The target is a PriB/PriC domain protein from Enterobacterales, annotated as a primosomal replication protein; the sequence here may be just one domain of it. The site is a helix near its N-terminus and the loop that follows, and the binder is a 126-residue nanobody.

Target sequence: MTREELEQRRQAYLEAERAVLMGKSISINGQEMTMESLSVIRKGLEDIDAQLRAKTRPRSLHSVARF

Starting nanobody: DVQLVESGGGLVQAGGSLRVSCAASGRTSSIKSMGWFRQAPGKEREFVAAIDLGIGFTYYADSVKGRFTISRDSAKNTVYLQMNSLKPEDTAVYYCAALRKPFSFDSLSEKDFDYWGQGTQVTVSS

Backbone model:
């Protein structure tokens, strides 16, 4: 899975988390998400963040130039 | 660039069911979300349903929740809208729409979507 795809999946999970926290009725892959489902969404975020870290080299030459 | 083609519209009696389809072609790798809008005569185009093609996050307008289901095929280039318990108020032209980014559930107006289909007519008779 590419970095771009991982980042877009991350954005979608964050949106789903926000929707659940605001009391919206949503589903992910046909499974209804409720306040009790937040741990499932957050685990999805953790898994994506782990994959993103695996694609990032730790050397300073590859630090993102944010400026 | 990206072409969206709806199909499956038609005439159905109230209480009936209908499934419409939207096939995407062209630069489909750029599409990250897809959805359905509808426009009744004399009204503004309104949001119906959306799906994120990455994680399968779905969201519905309140007027169709529990009756309509948006889904995608395994190839993720075709989405469907299964419409159950149809009412005369559901009569409209149904438009497929696509986004190059994940959708936001509070930014689901016509201006927020990047690509549009030609529409398919759904008519629900009483």
């Amino acid at each position: 899975m590419t970095r771009e795809e991982l980042e877009q999946r991350r954005q979608a999970y964050l949106e789903a988390e926000r929707a659940v926290l605001m009391g919206k009725s949503i589903s992910i892959n046909g499974q209804e998400m409720t306040m009790e489902s937040l741990s499932v969404i957050r685990k999805g975020l953790e898994d994506i963040d782990a994959q993103l870290r695996a694609k990032t080299r730790p050397r300073s030459l590859h630090s993102v130039a944010r400026f | 660039d990206v072409q969206l083609v709806e199909s499956g519209g038609g005439l159905v009696q109230a209480g009936g069911s209908l499934r419409v389809s939207c096939a995407a072609s062209g630069r489909t790798s750029s599409i990250k979300s897809m959805g359905w809008f509808r426009q009744a005569p004399g009204k503004e185009r309104e949001f119906v349903a959306a799906i994120d093609l990455g994680i399968g996050f779905t969201y519905y307008a309140d007027s169709v929740k529990g009756r309509f289901t948006i889904s995608r095929d395994s190839a993720k280039n075709t989405v469907y809208l299964q419409m159950n318990s149809l009412k005369p108020e559901d009569t409209a032209v149904y438009y497929c729409a696509a986004l190059r980014k994940p959708f936001s559930f509070d930014s689901l107006s016509e201006k927020d979507f990047d690509y549009w289909g030609q529409g398919t007519q759904v008519t629900v008779s009483s």

Numbering runs sequentially along each chain rather than by an antibody scheme. Nothing was measured in a lab: all structures and effects were computed. Each step mutated the incumbent, the best nanobody so far, and was compared with it.

Step 1 changed F to P at position 103, F to H at 105 and L to Y at 108, all in CDR3. F103 had grazed target E15, and L108 had no stable contact. F105 had lain against target E15, R18, A19, M22 and K24, its backbone hydrogen-bonded to E15. Predicted binding was much weaker, with no reliable placement of the nanobody. A polar histidine may suit that partly greasy patch poorly, though proline could also have bent the loop.

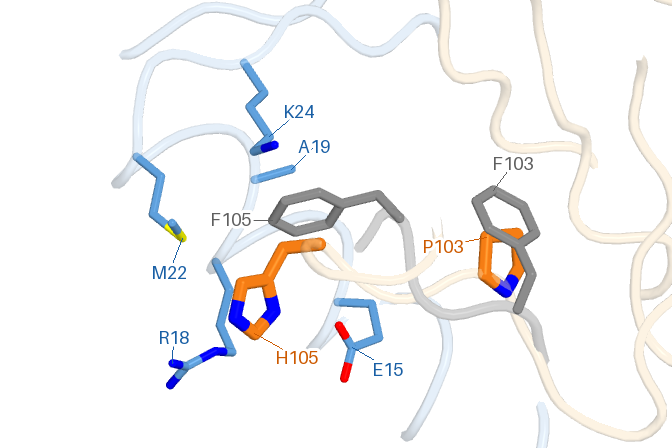
F to H at 105 and F to P at 103 near target E15, R18, A19, M22 and K24, with old side chains gray, new ones orange and target residues blue. The close-ups each come from a single predicted structure, whose polar contacts are dashed; the text follows the consensus of the predictions, so the two can differ.

Step 2 swapped G to Q at position 54 and Y to H at 59 in CDR2, plus D to T at 106 in CDR3. G54's backbone had hydrogen-bonded to target R9, Y59 had touched target K24 and I26, and D106 had formed a salt bridge with target R18 near the like-charged E15. The trio was computed to be strongly unfavorable, and the docking became uncertain. Threonine cannot make a salt bridge, which is one possible cause.

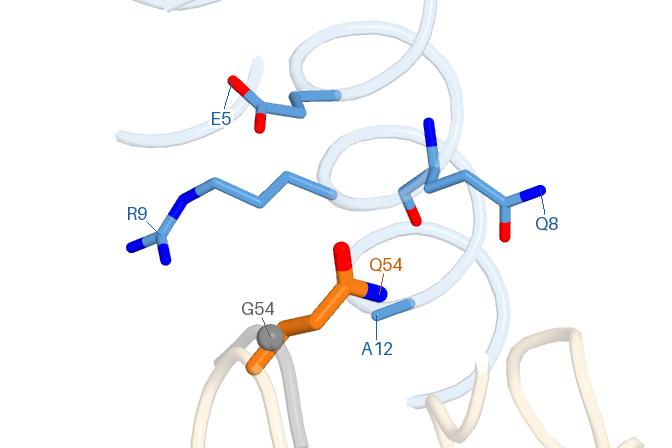
G to Q at 54, with target E5, Q8, R9 and A12.

Step 3 tried T to I at position 58, S to T at 104 and F to P at 105. T58 had paired backbone to backbone with target S27, S104 had hydrogen-bonded to target E15 and R18, and F105 had covered the adjoining patch. These mutations were expected to reduce affinity sharply, and no trustworthy complex emerged. Proline lacks both an aromatic ring and a backbone NH, and either might have mattered.

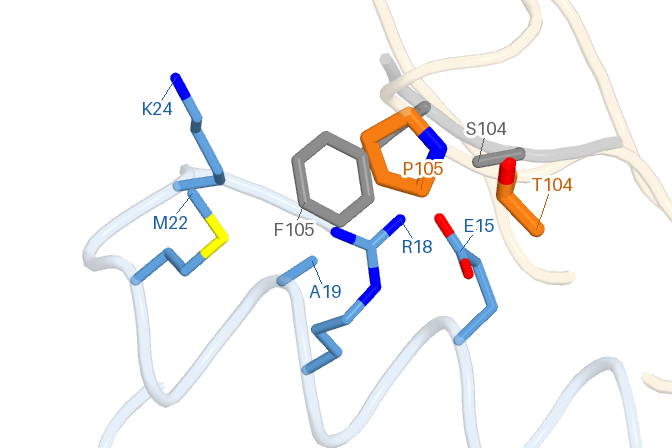
F to P at 105 and S to T at 104, overlaid on the earlier pose beside target E15, R18, A19, M22 and K24.

Step 4 repeated T to I at position 58 and F to P at 105, now with G to A at 54, the backbone partner of target R9. Predicted binding was weaker. A54 and I58 kept their backbone bonds, but P105 touched only target A19 and K24, and the bond to E15 was gone. Binder D52 also lost target A12, while Y59 gained target S25 and D106 gained M22. The smaller footprint at 105 plausibly contributed. The milder loss than in step 3 hinted that keeping S104, or adding A54, helped.

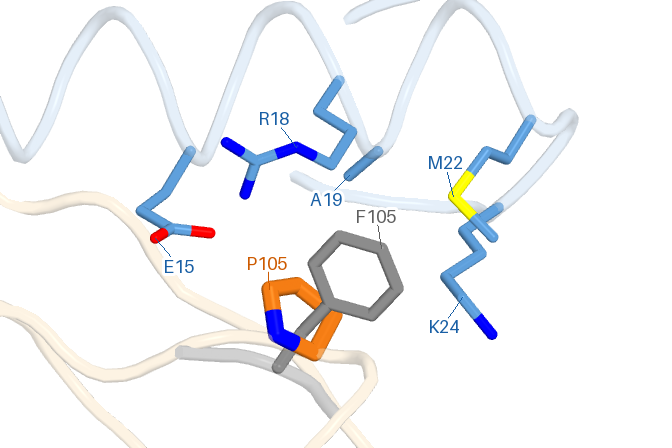
F to P at 105, with target E15, R18, A19, M22 and K24.

Step 5 made three CDR2 mutations: I to L at position 55, G to S at 56 and T to N at 58. I55 had rested on target R9, A12 and Y13. The backbones of I55 and G56 had bonded to target N29, and that of T58 to target S27. The result was computed to be highly unfavorable, with no dependable binding geometry. Even modest swaps might disturb a turn that presents its backbone to the target.

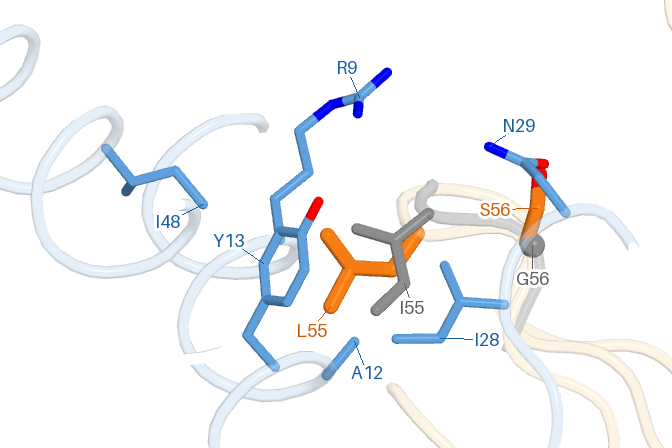
I to L at 55 and G to S at 56, laid onto the earlier pose near target R9, A12, Y13, I28 and N29.

In step 6 came I to D at position 55, S to K at 104 and F to M at 105. The isoleucine had met target R9, A12 and Y13, while the CDR3 pair had engaged the surface around target E15 and R18. Predicted binding fell steeply, and the complex was left unresolved. Aspartate near R9 and lysine near E15 look complementary on paper, but any attraction may have been outweighed by lost nonpolar contact.

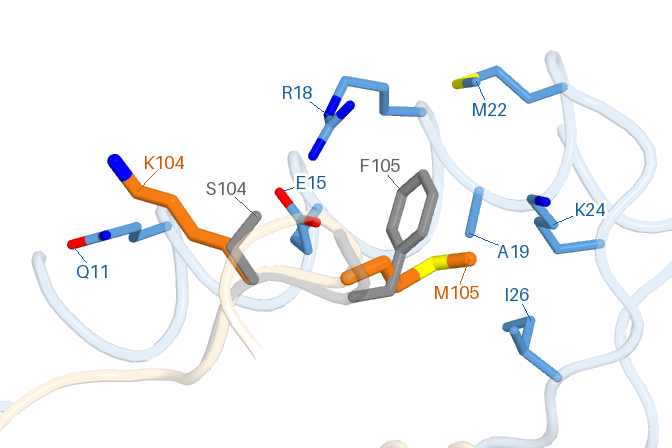
F to M at 105 and S to K at 104, superimposed on the earlier pose with target E15, R18, A19, M22 and K24.

Step 7 introduced I to Y at position 55 and T to F at 58, replacing residues that had met target R9, A12, Y13 and N29, and target S27, respectively. The pair was expected to reduce affinity greatly and gave no credible pose. Two bulky rings may have crowded CDR2's approach.

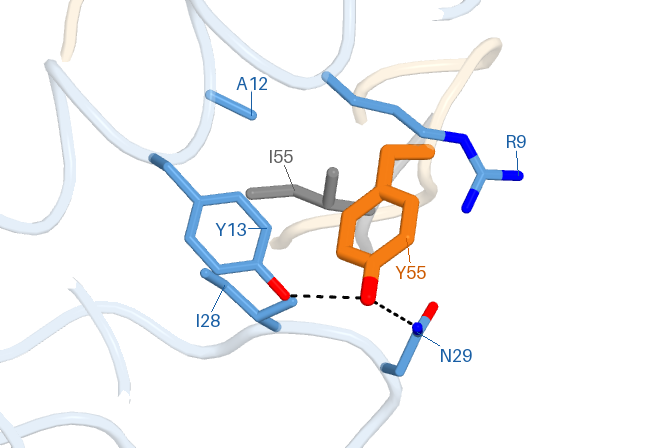
I to Y at 55, with target R9, A12, Y13, I28 and N29.

Step 8 combined K to R at position 32 in CDR1, F to Y at 57 in CDR2 and R to Q at 100 in CDR3. K32 had touched and hydrogen-bonded to target Q8, F57 had leaned on target E15, A16 and I26, and R100 had brushed Q8. Predicted binding was stronger, and this became the incumbent. R32 still touched Q8, without the hydrogen bond, while Y57 and Q100 kept their predecessors' contacts. Binder S104 lost its bond to target R18, and F105 lost target E15. These contacts did not explain the gain, and no single mutation could be credited.

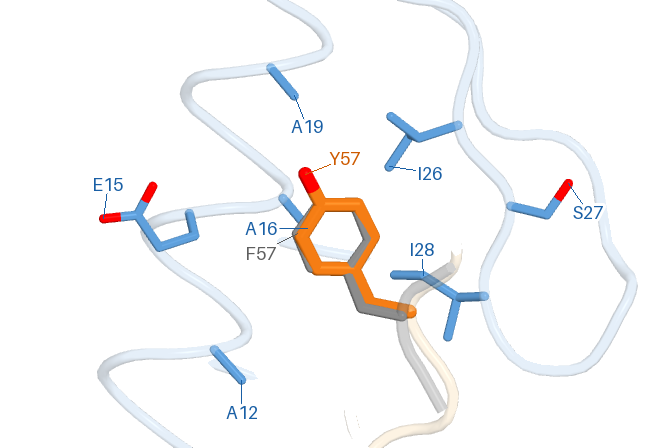
F to Y at 57, with target A12, E15, A16, A19 and I26.

From that new base, step 9 changed D to Q at position 52 and F to P at 103. D52 had sat against target A12, and F103 had only skimmed target E15. This was computed to be very unfavorable, with no convincing arrangement of the chains. Such light contacts suggested that the cost lay in loop shape instead.

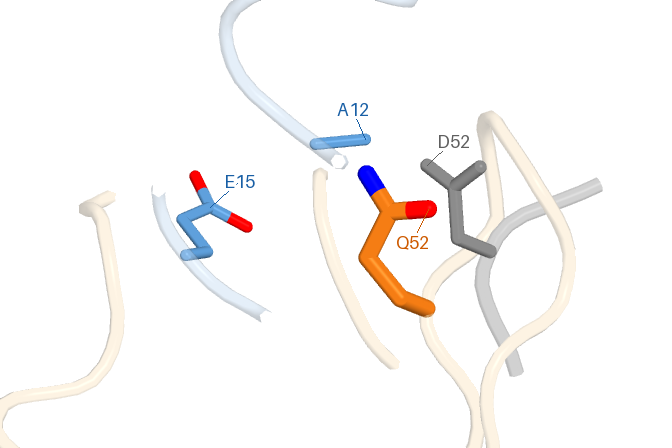
D to Q at 52, with target A12 and E15.

Step 10 tested I to T at position 55 and S to T at 104. I55 had still covered target R9, A12 and Y13, and S104 had kept its bond to target E15. Predicted binding was far weaker, and the nanobody could not be placed with confidence. Threonine offers less nonpolar surface than isoleucine and more bulk than serine, so either site could have suffered.

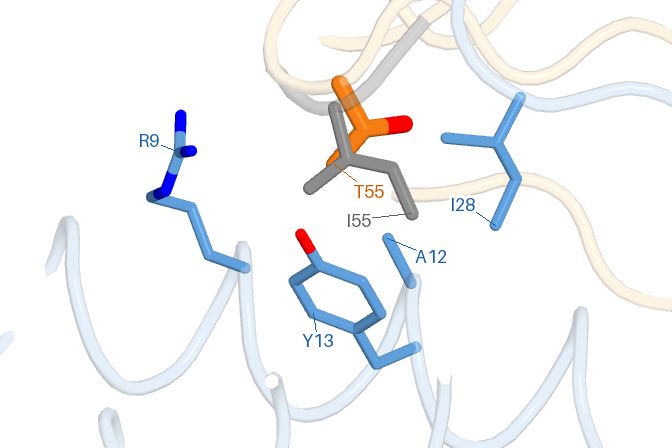
I to T at 55, set onto the earlier pose beside target R9, A12, Y13 and I28.

Step 11 paired R to G at position 32 with F to Y at 105. R32 had contacted target Q8, and F105 target R18, A19, M22 and K24. A large reduction in affinity was expected, and no reliable interface formed. Glycine removed the side chain facing Q8, while tyrosine's hydroxyl may have fitted the other patch poorly.

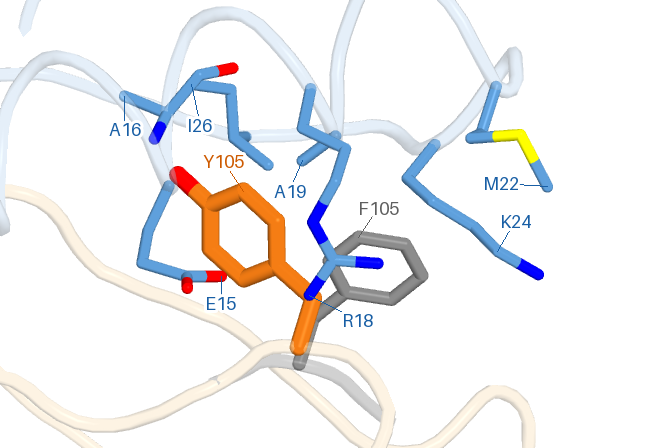
F to Y at 105, overlaid on the earlier pose with target R18, A19, M22 and K24.

Step 12 substituted S to H at position 104, the partner of target E15, and F to L at 105, which had spanned target R18, A19, M22 and K24. The combination was computed to be strongly unfavorable. H104 kept the hydrogen bond and pressed against E15. L105 touched E15, bonded to it through the backbone and retained A19, but lost R18, M22 and K24. Binder Q100 gained a backbone bond to target Q8. The extra hydrogen bonds apparently could not offset the lost coverage or the added bulk at 104.

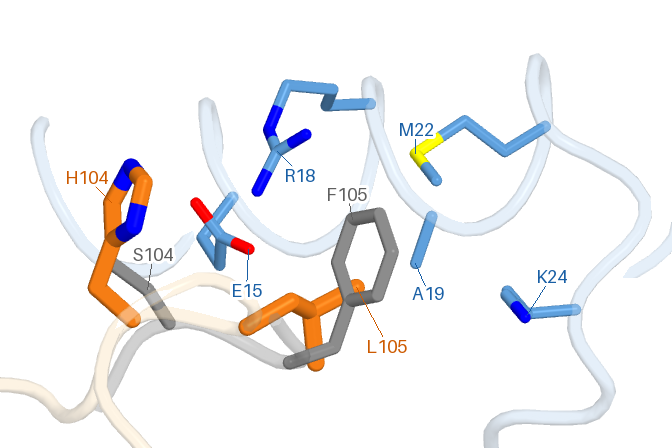
F to L at 105 and S to H at 104, with target E15, R18, A19, M22 and K24.

Step 13 brought Y to R at position 57 and K to Y at 101. Y57 had lain on target E15, A16 and I26, whereas K101 had scarcely reached target Q8. Predicted binding was much weaker, and the pose was uncertain. Despite the nearby glutamate, arginine was probably a poor match for the nonpolar A16 and I26, although position 101 may have shared the blame.

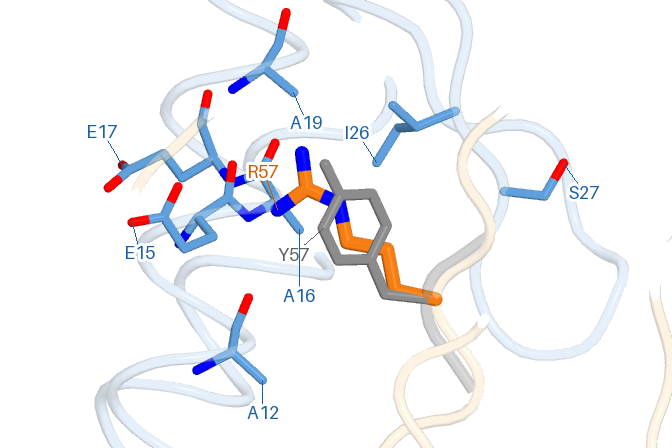
Y to R at 57, laid onto the earlier pose near target A12, E15, A16 and I26.

Step 14 returned to I to L at position 55, this time with G to E at 56. Both old backbones had bonded to target N29, and I55 had met target R9, A12 and Y13. The mutations were expected to reduce affinity severely, and no firm docking resulted. As in step 5, the turn may have needed glycine's flexibility or isoleucine's shape.

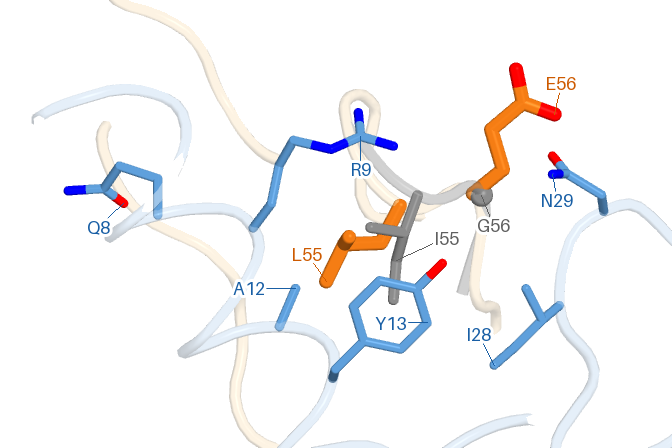
I to L at 55 and G to E at 56, superimposed on the earlier pose with target R9, A12, Y13, I28 and N29.

Step 15 regrouped D to Q at position 52, F to H at 105 and L to Y at 108. D52 had touched target A12, F105 had covered the patch around target A19, and L108 had made no lasting contact. Predicted binding dropped heavily, without a dependable complex. Losing F105 was again a suspect, though not an isolated one.

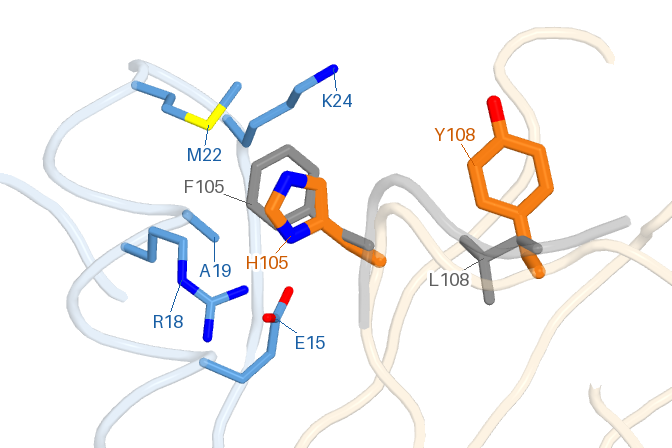
F to H at 105 and L to Y at 108, with target E15, R18, A19, M22 and K24.

Step 16 reverted Y to F at position 57 and added L to Y at 108. Y57 had contacted target E15, A16 and I26, and L108 had had no regular partner. The pair was expected to enhance affinity and became the incumbent. F57 now nestled among target A12, Y13, A16, I26, I28 and M33, while Y108 made no stable contact. Binder T58 added a bond to target S27's backbone, Y60 paired backbones with target S25, and Y59 reached target A19. Binder G54 lost target R9, and I55 lost target A12 and N29.

Shedding the hydroxyl may have let the ring settle into a hydrophobic pocket between helix and loop. Yet the starting nanobody had F57 without these wider contacts, so the other mutations probably influenced the fit.

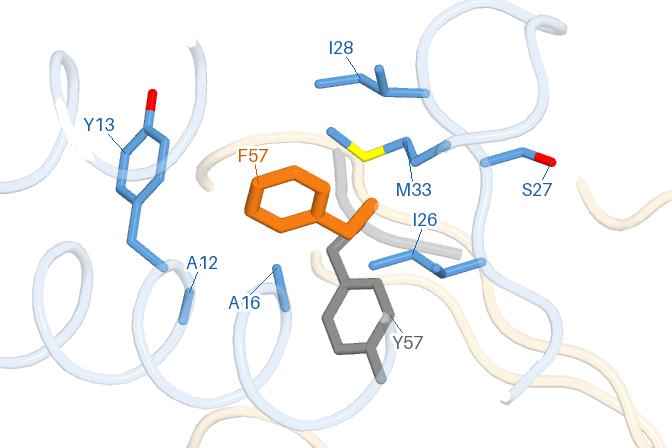
Y to F at 57, with target A12, Y13, A16, I26, I28 and M33.

Step 17 changed F to L at position 57 and T to L at 58. F57 had occupied that pocket, and T58 had bonded to target S27 through both backbone and side chain. This was computed to be highly unfavorable. L57 reached only target A16, I26 and I28, and L58 kept just the backbone bond. Binder Y59 lost target A19, Y60 lost S25 and S104 lost its bond to E15, although earlier contacts of G54, I55 and G56 returned. An underfilled pocket and the missing threonine hydroxyl were likely reasons.

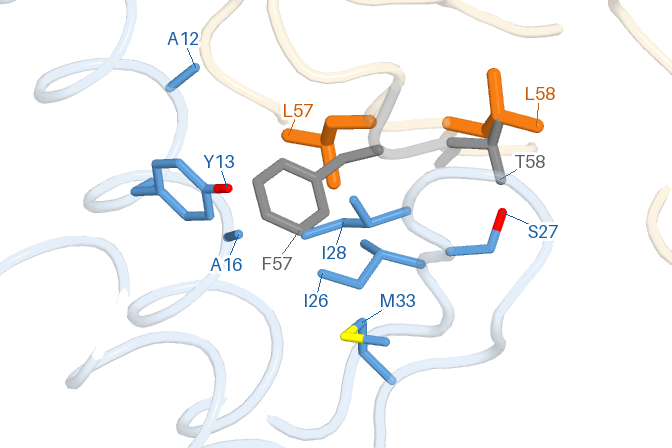
F to L at 57 and T to L at 58, with target A12, Y13, A16, I26, S27, I28 and M33.

The best design overall came from step 16, carrying K to R at position 32, R to Q at 100 and L to Y at 108. Its predicted binding was far stronger than the start's, and its modelled interface was confident.

Final nanobody: DVQLVESGGGLVQAGGSLRVSCAASGRTSSIRSMGWFRQAPGKEREFVAAIDLGIGFTYYADSVKGRFTISRDSAKNTVYLQMNSLKPEDTAVYYCAALQKPFSFDSYSEKDFDYWGQGTQVTVSS

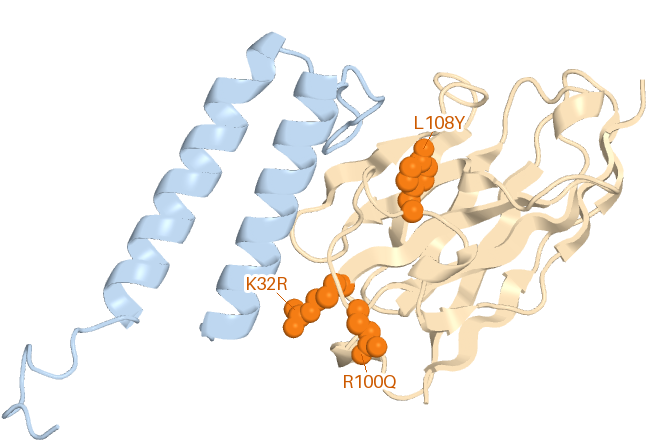
The final complex, with the target pale blue, the binder pale orange and side chains differing from the start as orange spheres.

For this target, the predictions favored a nonpolar center: phenylalanine at binder position 57 between helix and loop, isoleucine at 55 against target R9 and Y13, and tyrosine at 59 against target A19 and I26. Alongside, binder T58 and Y60 hydrogen-bonded to the backbone of target S27 and S25. In CDR3, they favored proline at 102 against target Q8, Q11 and A12, a small serine at 104 for target E15, and phenylalanine at 105 over target A19 and K24. Salt bridges completed the modelled interface, joining binder R32 to target E5, binder K65 to target E32 and binder D106 to target R18.

The predictions disfavored charged or smaller residues at 57, proline at 103, and every variant that replaced D52, G54, I55, G56, T58, S104 or F105. Because mutations always came in groups, those are cautions about combinations, and the share of any one position remains uncertain.